Side-chain changes in a minibinder against a bacterial zinc/iron-chelating domain-containing protein

The target is a zinc/iron-chelating domain-containing protein from bacteria.

Target sequence: MPSTWYLYCCCRIVRYVDINSPSTWTNYREGLCDNCTAKCCQMSCDVTLDDLVRLELIDQFEADEEKPKNIAKRLKKEGYIEHFNIRNTIFTLQRMANRDCVFLDSKTRKCTVYDKRPTSCQTYPEQFSSRKNFCPYERKR

Starting minibinder, 65 residues: PSLNEIEEKIFDIMVELDFRNRDPQGERESNILEKRFERIVKSGDKRGAEELYREFLAAEKKYLQ

In silico complex, binder last:
């Protein structure tokens, strides 16, 4: 393991980060997302009706009055979700061909809806992380 | 396959029928199948779900050629 690699560059050497290997992850602290490549946005993201309202994909009237099945049909056709679990009323946000969440700007690596993120994204990595309080932080070049 | 997996596959065909079918008869048939789907979900009838999935596949082939 290359702790000595850390000493040979005037720039900090970014460690290898693998979303399938939590041992490569970083202990989360406020501000990490500011300069991150957002590898966590390539993970599956399940959301509820309340999350869809916060994201402004539906309004509260639709959330209250429309059958969730019909909401899911529309959102899937519009390209916002990839899966719908009818029994639990859970929607999975669409990922693009490169596995990025539909809301991630692939060039800037910034979430376009950061301030209104689903609860799972807001509480990550304290919750929903396979290594509690650790995330696959990767510094942008 | 689990009941949830069968239901997700049925749902995917429903989306395709809703947005691609232009035949009024296909609309009537898919509405009937959709009502059965609502009952299957309530009852948790896995065997009924498998049967319904085959009927949705047949409708997809018939109307979305």
């Amino acid at each position: 393991m290359p702790s000595t690699w850390y000493l040979y560059c005037c720039c900090r050497i970014v460690r290898y980060v693998d979303i399938n290997s939590p041992s490569t992850w970083t202990n989360y602290r406020e501000g990490l997302c500011d300069n991150c490549t957002a590898k966590c946005c390539q993970m599956s993201c399940d959301v509820t009706l309340d999350d869809l309202v916060r994201l402004e994909l539906i309004d509260q009237f639709e959330a209250d009055e429309e059958k969730p099945k019909n909401i899911a049909k529309r959102l899937k056709k519009e390209g916002y979700i990839e899966h719908f679990n009818i029994r639990n009323t859970i929607f999975t946000l669409q990922r693009m061909a490169n596995r990025d969440c539909v809301f991630l700007d692939s060039k800037t690596r910034k979430c376009t809806v950061y301030d209104k993120r689903p609860t799972s994204c807001q509480t990550y990595p304290e919750q929903f992380s396979s290594r509690k309080n650790f995330c696959p932080y990767e510094r942008k070049r | 396959p689990s009941l949830n997996e069968i239901e997700e596959k049925i749902f995917d065909i429903m989306v395709e029928l809703d947005f691609r079918n232009r035949d009024p008869q296909g609309e009537r048939e898919s509405n009937i199948l959709e009502k059965r789907f609502e009952r299957i979900v309530k009852s948790g009838d896995k065997r009924g779900a498998e049967e319904l999935y085959r009927e949705f596949l047949a409708a997809e082939k018939k109307y979305l050629q």

Every structure and outcome described here comes from computational prediction, and none has been measured in an experiment.

The first mutant, Leu3Met in helix 1 of the binder, has far lower predicted affinity than the starting design. Leu3 rests against the target's Arg87, and with methionine in its place the binder cannot be positioned reliably on the target. Both side chains are hydrophobic, so the compact, branched shape of leucine may be what matters. The starting design remains the running best.

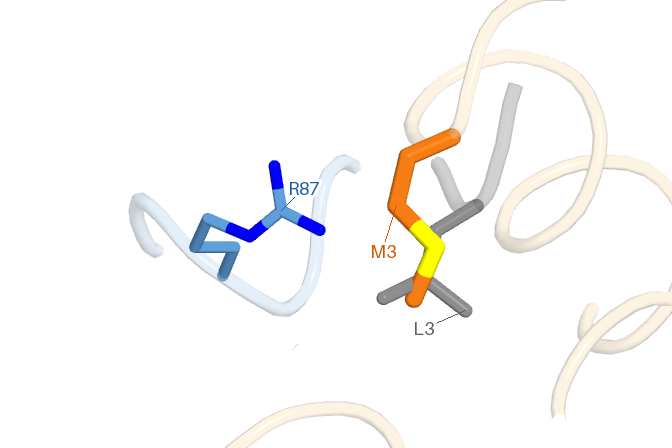
Leu3Met beside target Arg87, with the old side chain in gray, the new one in orange and the target's residues in blue. Each close-up shows one of several predicted models, with close polar atoms joined by dashes; some don't hold up in repeat predictions, and the text doesn't count them.

Glu34Gln, in helix 2, is predicted to be damaging. The binder's Glu34 lies against target Lys69 and forms salt bridges with both Lys69 and Lys73. Glutamine has nearly the same size but no charge, and the mutant has no dependable modelled complex. This suggests that the two lysines need a negative partner here.

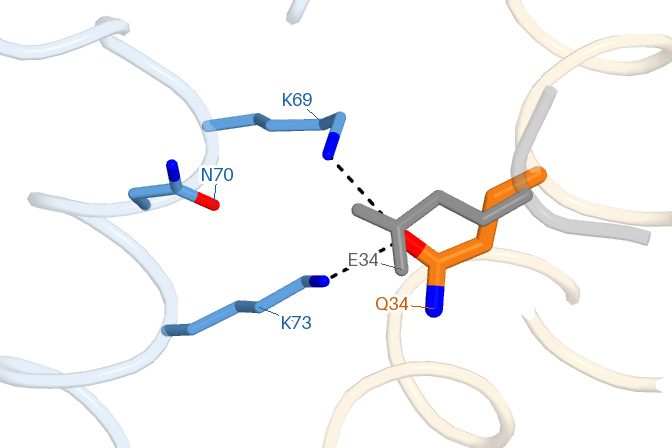
Glu34Gln, shown with target Lys69, Asn70 and Lys73.

Glu7Leu and Glu8Met, made together in helix 1, are predicted to be severely damaging. In the running best, Glu7 touches target Ile86 and Arg87 and makes a salt bridge with the arginine, while Glu8 only grazes target His83, Phe84 and Asn85. The placement of the double mutant is uncertain. Losing the salt bridge is a plausible cause, but this mutant alone cannot separate the two mutations.

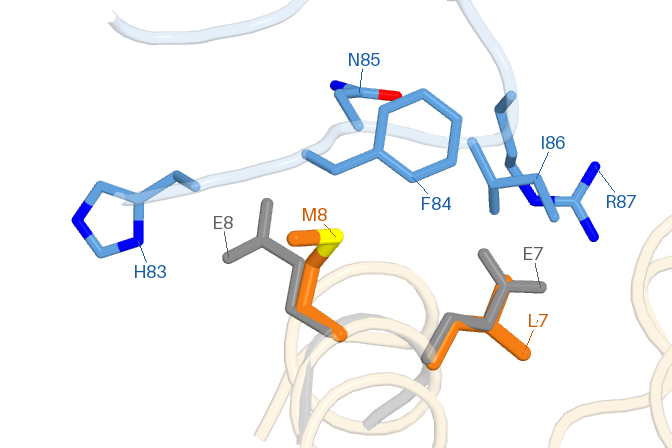
Glu7Leu and Glu8Met along the target stretch from His83 to Arg87.

With Glu38Pro in helix 2, predicted affinity falls steeply. Glu38 forms salt bridges with the target's Lys67 and Lys69, and the mutant yields no trustworthy binding arrangement. Proline removes the charge and also lacks the backbone amide hydrogen that a helix uses for hydrogen bonding, so either effect could be responsible.

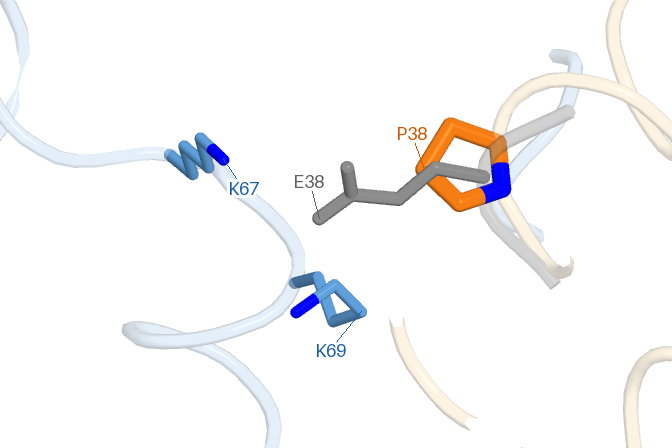
Glu38Pro near target Lys67 and Lys69.

Combining Phe11Ile with Phe19Tyr, both in helix 1, gives much lower predicted affinity. Phe11 nestles among target Lys69, Ala72, Lys73 and Phe84, and Phe19 leans on target Lys73 and Lys77. How the mutant would dock is unresolved. Isoleucine may fail to fill the space of the first ring, or the added hydroxyl may sit poorly on the second, and neither mutation can be singled out.

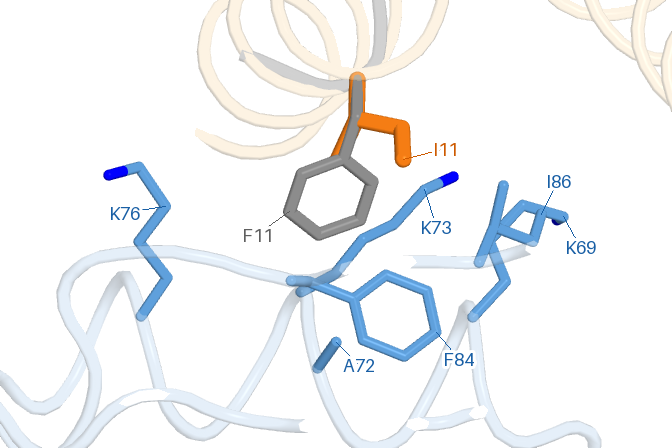
Phe11Ile among target Lys69, Ala72, Lys73, Lys76, Phe84 and Ile86.

Glu7Leu on its own is predicted to be highly damaging. Leucine could in principle still touch target Ile86, but it cannot replace the salt bridge to Arg87, and the binder has no well-defined position. This mutation is therefore enough to produce a large loss like that of the earlier pair, which leaves the effect of Glu8Met open.

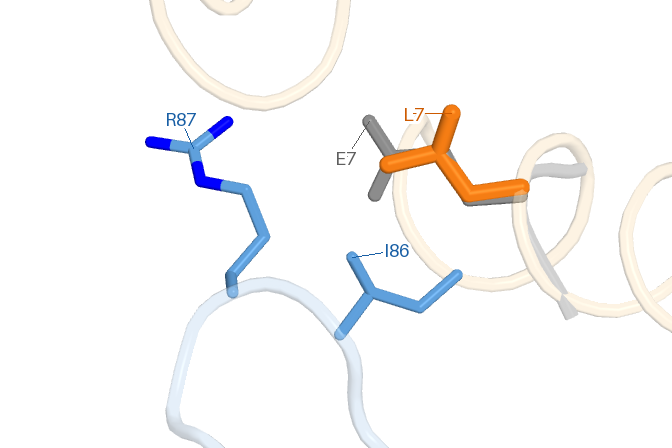
Glu7Leu next to target Ile86 and Arg87.

Leu3Glu lowers predicted affinity sharply. An acid might seem a natural partner for target Arg87, which Leu3 touches, yet no convincing complex emerges. Arginine has a hydrocarbon stem as well as a charged tip. Since methionine and glutamate both do badly here, the contact probably depends on the particular nonpolar shape of leucine.

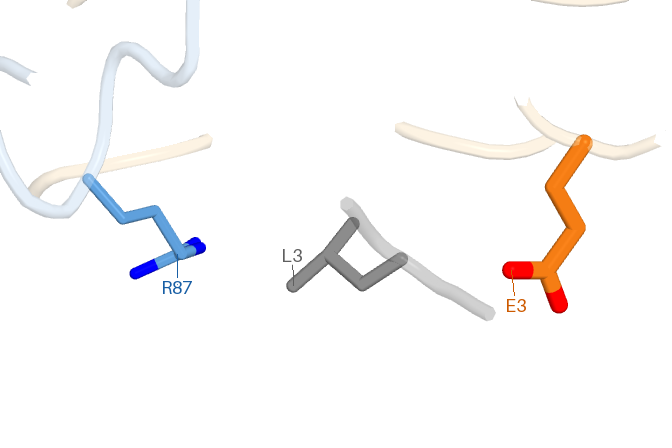
Leu3Glu, drawn with target Arg87.

Glu38Asp is predicted to be advantageous. Where glutamate reaches both Lys67 and Lys69 on the target, the shorter aspartate keeps only the salt bridge to Lys69, so the contacts alone do not explain the gain. One possibility is that a less flexible acid gives up less freedom when it pairs with the lysine. This mutant becomes the running best, and Asp38 is carried forward.

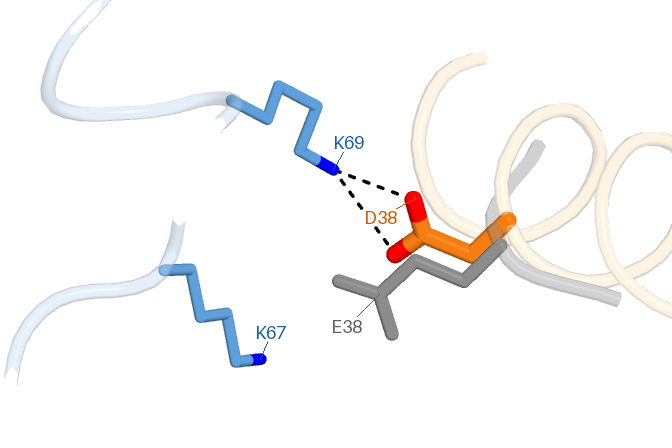
Glu38Asp with target Lys67 and Lys69.

Asp12Glu, in helix 1, has lower predicted affinity than the new running best. Asp12 forms a salt bridge with target Lys76, and glutamate keeps that bridge while also lying against the lysine. Nothing in these contacts accounts for the loss, although the longer chain may be more costly to hold in place. Asp12 stays.

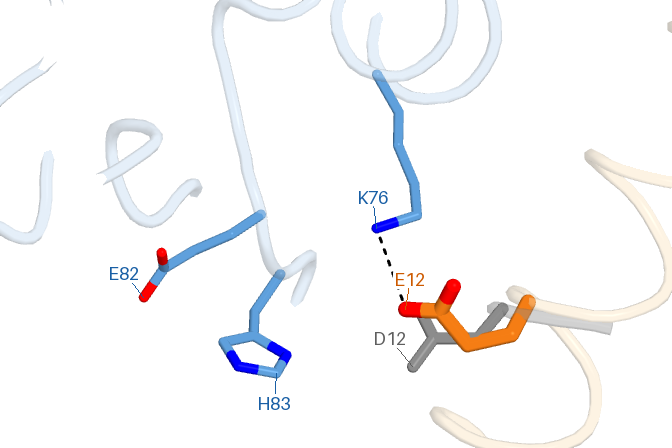
Asp12Glu near target Lys76, Glu82 and His83.

Glu34Leu is predicted to be very damaging. Leucine cannot make the salt bridges that Glu34 forms with target Lys69 and Lys73, and the binder's placement becomes unreliable. A polar neutral replacement and a hydrophobic one have now both lost ground, which points to the negative charge as the useful feature of position 34.

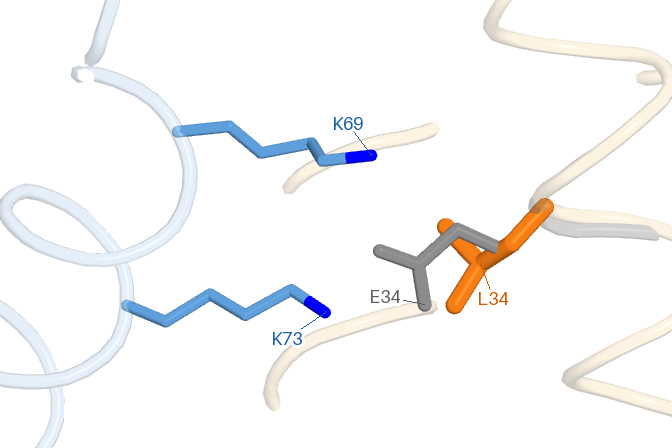
Glu34Leu facing target Lys69 and Lys73.

Made alone, Glu8Met raises predicted affinity. In the running best, Glu8 makes only glancing contact with target His83 and Phe84, whereas methionine settles against His83 and Asn85. A flexible, nonpolar side chain seems to suit the surface of this target strand better than an acid with no salt bridge. The earlier pairing with Glu7Leu shows how a harmful mutation can hide a potentially useful one. Met8 joins Asp38 in the running best.

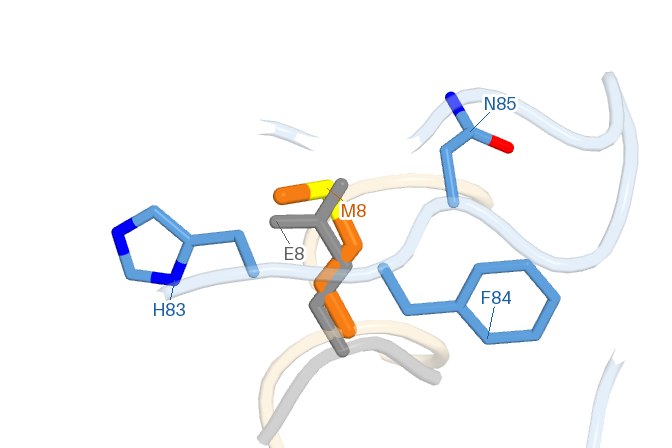
Glu8Met beside target His83, Phe84 and Asn85.

Asp18Glu in helix 1 and Gly44Ser in a binder loop are together predicted to be advantageous. Glu18, like the aspartate before it, touches target Lys73 and forms a salt bridge with it. Ser44 donates or accepts a hydrogen bond with target Arg87, which glycine scarcely reaches. Elsewhere, the binder's Phe37 loses a contact with target Lys69. The new hydrogen bond is an appealing explanation, but the gain belongs to the pair, and both mutations are carried forward.

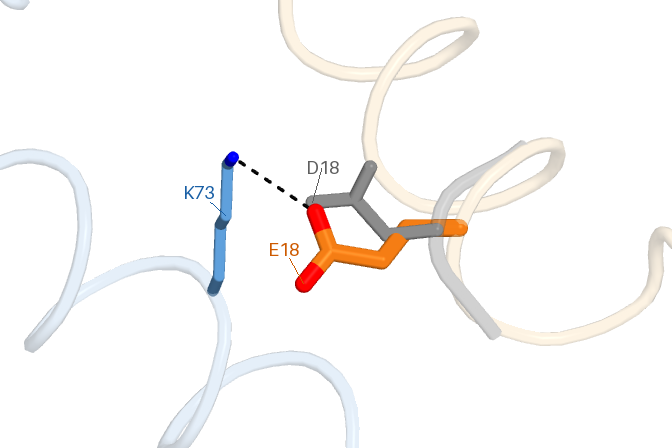
Asp18Glu alongside target Lys73.

Predicted affinity is far lower with Glu7Tyr. In the running best, Glu7 sits against target Ile86 and pairs with the charge of Arg87, while the tyrosine mutant cannot be docked with any certainty. Aromatic rings can stack on arginine, but here tyrosine, like leucine, appears unable to stand in for the salt bridge.

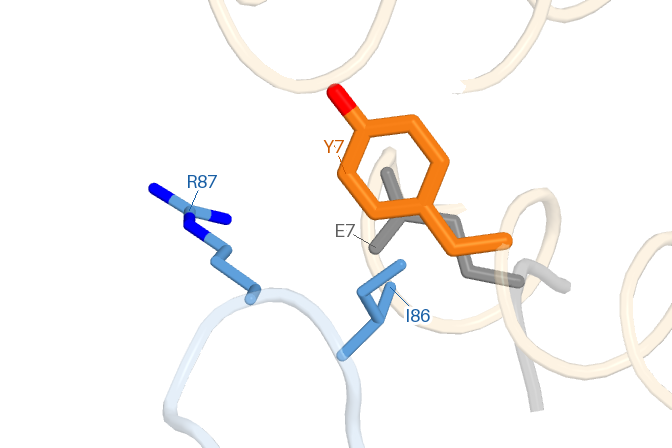
Glu7Tyr with target Ile86 and Arg87.

Phe37Met, in helix 2, is predicted to be damaging. Either side chain touches target Ile86, but contacts disappear elsewhere: binder Met8 with target Asn85, binder Phe11 with target Lys69, and the hydrogen bond from binder Asp12 to target His83. These losses all involve helix 1, so the rigid ring may help hold the two helices in the arrangement that fits the target. Phe37 is retained.

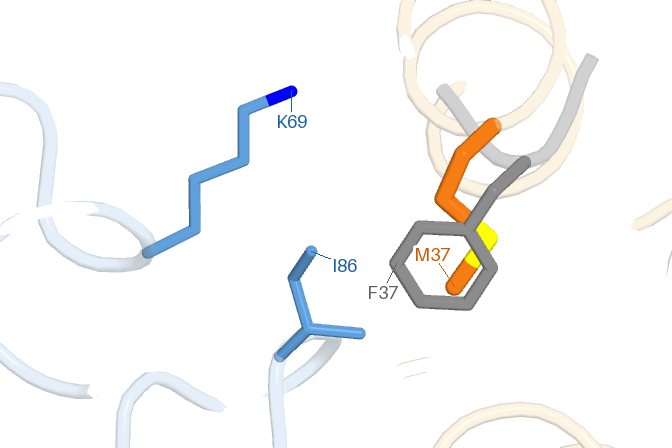
Phe37Met near target Lys69 and Ile86.

Asp38Asn brings a large drop in predicted affinity. Asparagine is close to aspartate in shape but cannot form its salt bridge with target Lys69, and the modelled complex is no longer credible. Taken with the glutamate and proline variants, this suggests that position 38 needs a negative charge first, with shorter length as a refinement.

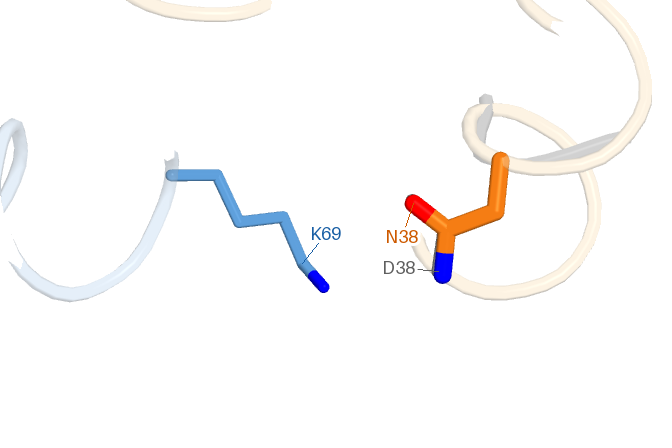
Asp38Asn next to target Lys69.

Glu7Leu combined with Glu18Asp is predicted to be strongly damaging. The first mutation removes the acid that pairs with target Arg87, the second shortens the acid that pairs with target Lys73, and no clear binding mode remains. Glu7Leu causes a large loss by itself in the starting design and could explain this result, so the mutant says little about position 18.

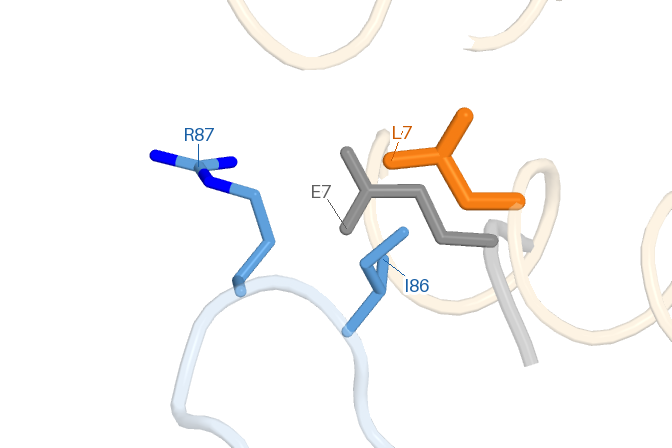
Glu7Leu, shown with target Ile86 and Arg87.

Phe19Ile gives higher predicted affinity. Isoleucine keeps the contact that phenylalanine makes with target Lys77, and the neighbouring binder residue Glu18 gains a salt bridge to that same lysine. The smaller side chain may leave room for the two charges to meet, in which case the benefit arises through a neighbour. Ile19 enters the running best.

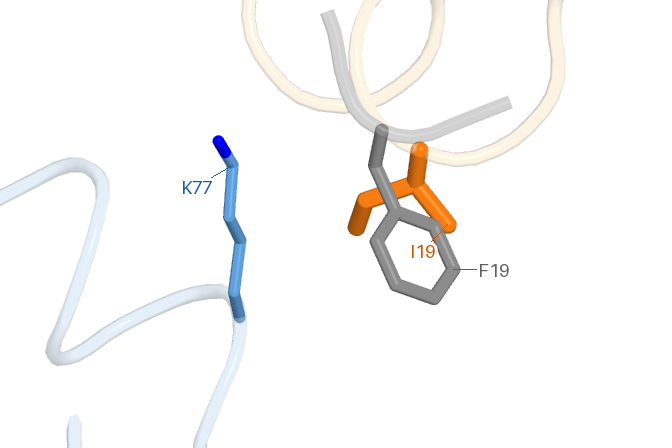
Phe19Ile beside target Lys77.

Glu18Asp, now made alone, is predicted to be severely damaging. Glu18 lies along target Lys73 and Lys77 and forms salt bridges with both, whereas aspartate retains only the bridge to Lys73. Binder Asp12 also loses its hydrogen bond to target His83, although binder Glu34 gains a contact with target Lys69. The extra methylene of glutamate apparently supplies the reach to serve both lysines. This applies with Ile19 present and does not settle which mutation drives the earlier gain from Asp18Glu and Gly44Ser.

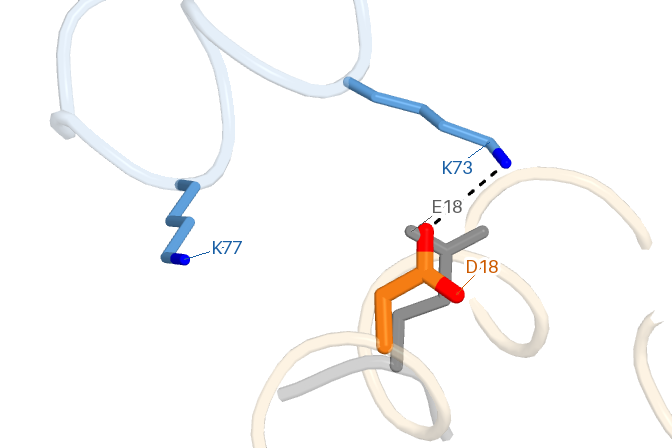
Glu18Asp with target Lys73 and Lys77.

Glu18Arg leaves predicted affinity far below that of the running best. It puts a positive charge where glutamate pairs with target Lys73 and Lys77, and the binder's position on the target becomes doubtful. Repulsion and the lost salt bridges are the likely reasons, so length seems useful here only when the charge is negative.

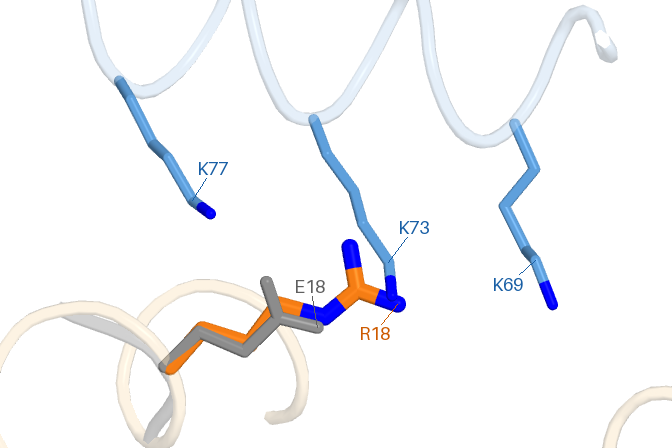
Glu18Arg near target Lys69, Lys73 and Lys77.

The best design overall carries Glu8Met, Asp18Glu, Phe19Ile, Glu38Asp and Gly44Ser. Its predicted affinity is far higher than that of the starting design, and its interface is modelled with confidence.

Final sequence: PSLNEIEMKIFDIMVELEIRNRDPQGERESNILEKRFDRIVKSSDKRGAEELYREFLAAEKKYLQ

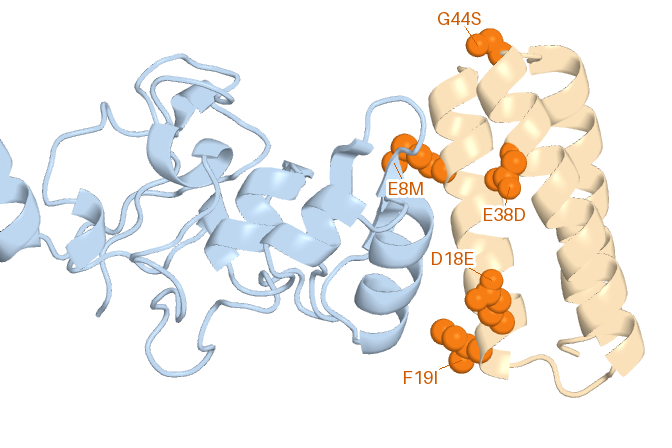
The whole final complex, with the target in pale blue, the binder in pale orange and the side chains that differ from the start as orange spheres.

Against this target, the predictions favor a binder that meets a lysine-rich helix and the loop residue Arg87 with well-placed acids. On the binder, Glu7 pairs with target Arg87, Asp12 with Lys76, Glu18 with Lys73 and Lys77, Glu34 with Lys69 and Lys73, and Asp38 with Lys69. The preferred length depends on the site, with aspartate at positions 12 and 38 and glutamate at 18, at least beside Ile19.

Around these charges, the predictions favor nonpolar side chains of particular shapes: leucine at binder position 3 against target Arg87, methionine at 8 against His83 and Asn85, isoleucine at 19 against Lys77, and phenylalanine at 37 against Lys69 and Ile86. The binder's Phe11, which spans the target's helix and strand, and Ser44, which hydrogen bonds to target Arg87, are reasonable to keep, though neither position is changed in isolation. The changes they disfavor are removing the charge at 7, 34 or 38, shortening or reversing the acid at 18, lengthening it at 12, placing proline at 38, and replacing Leu3 with methionine or glutamate or Phe37 with methionine.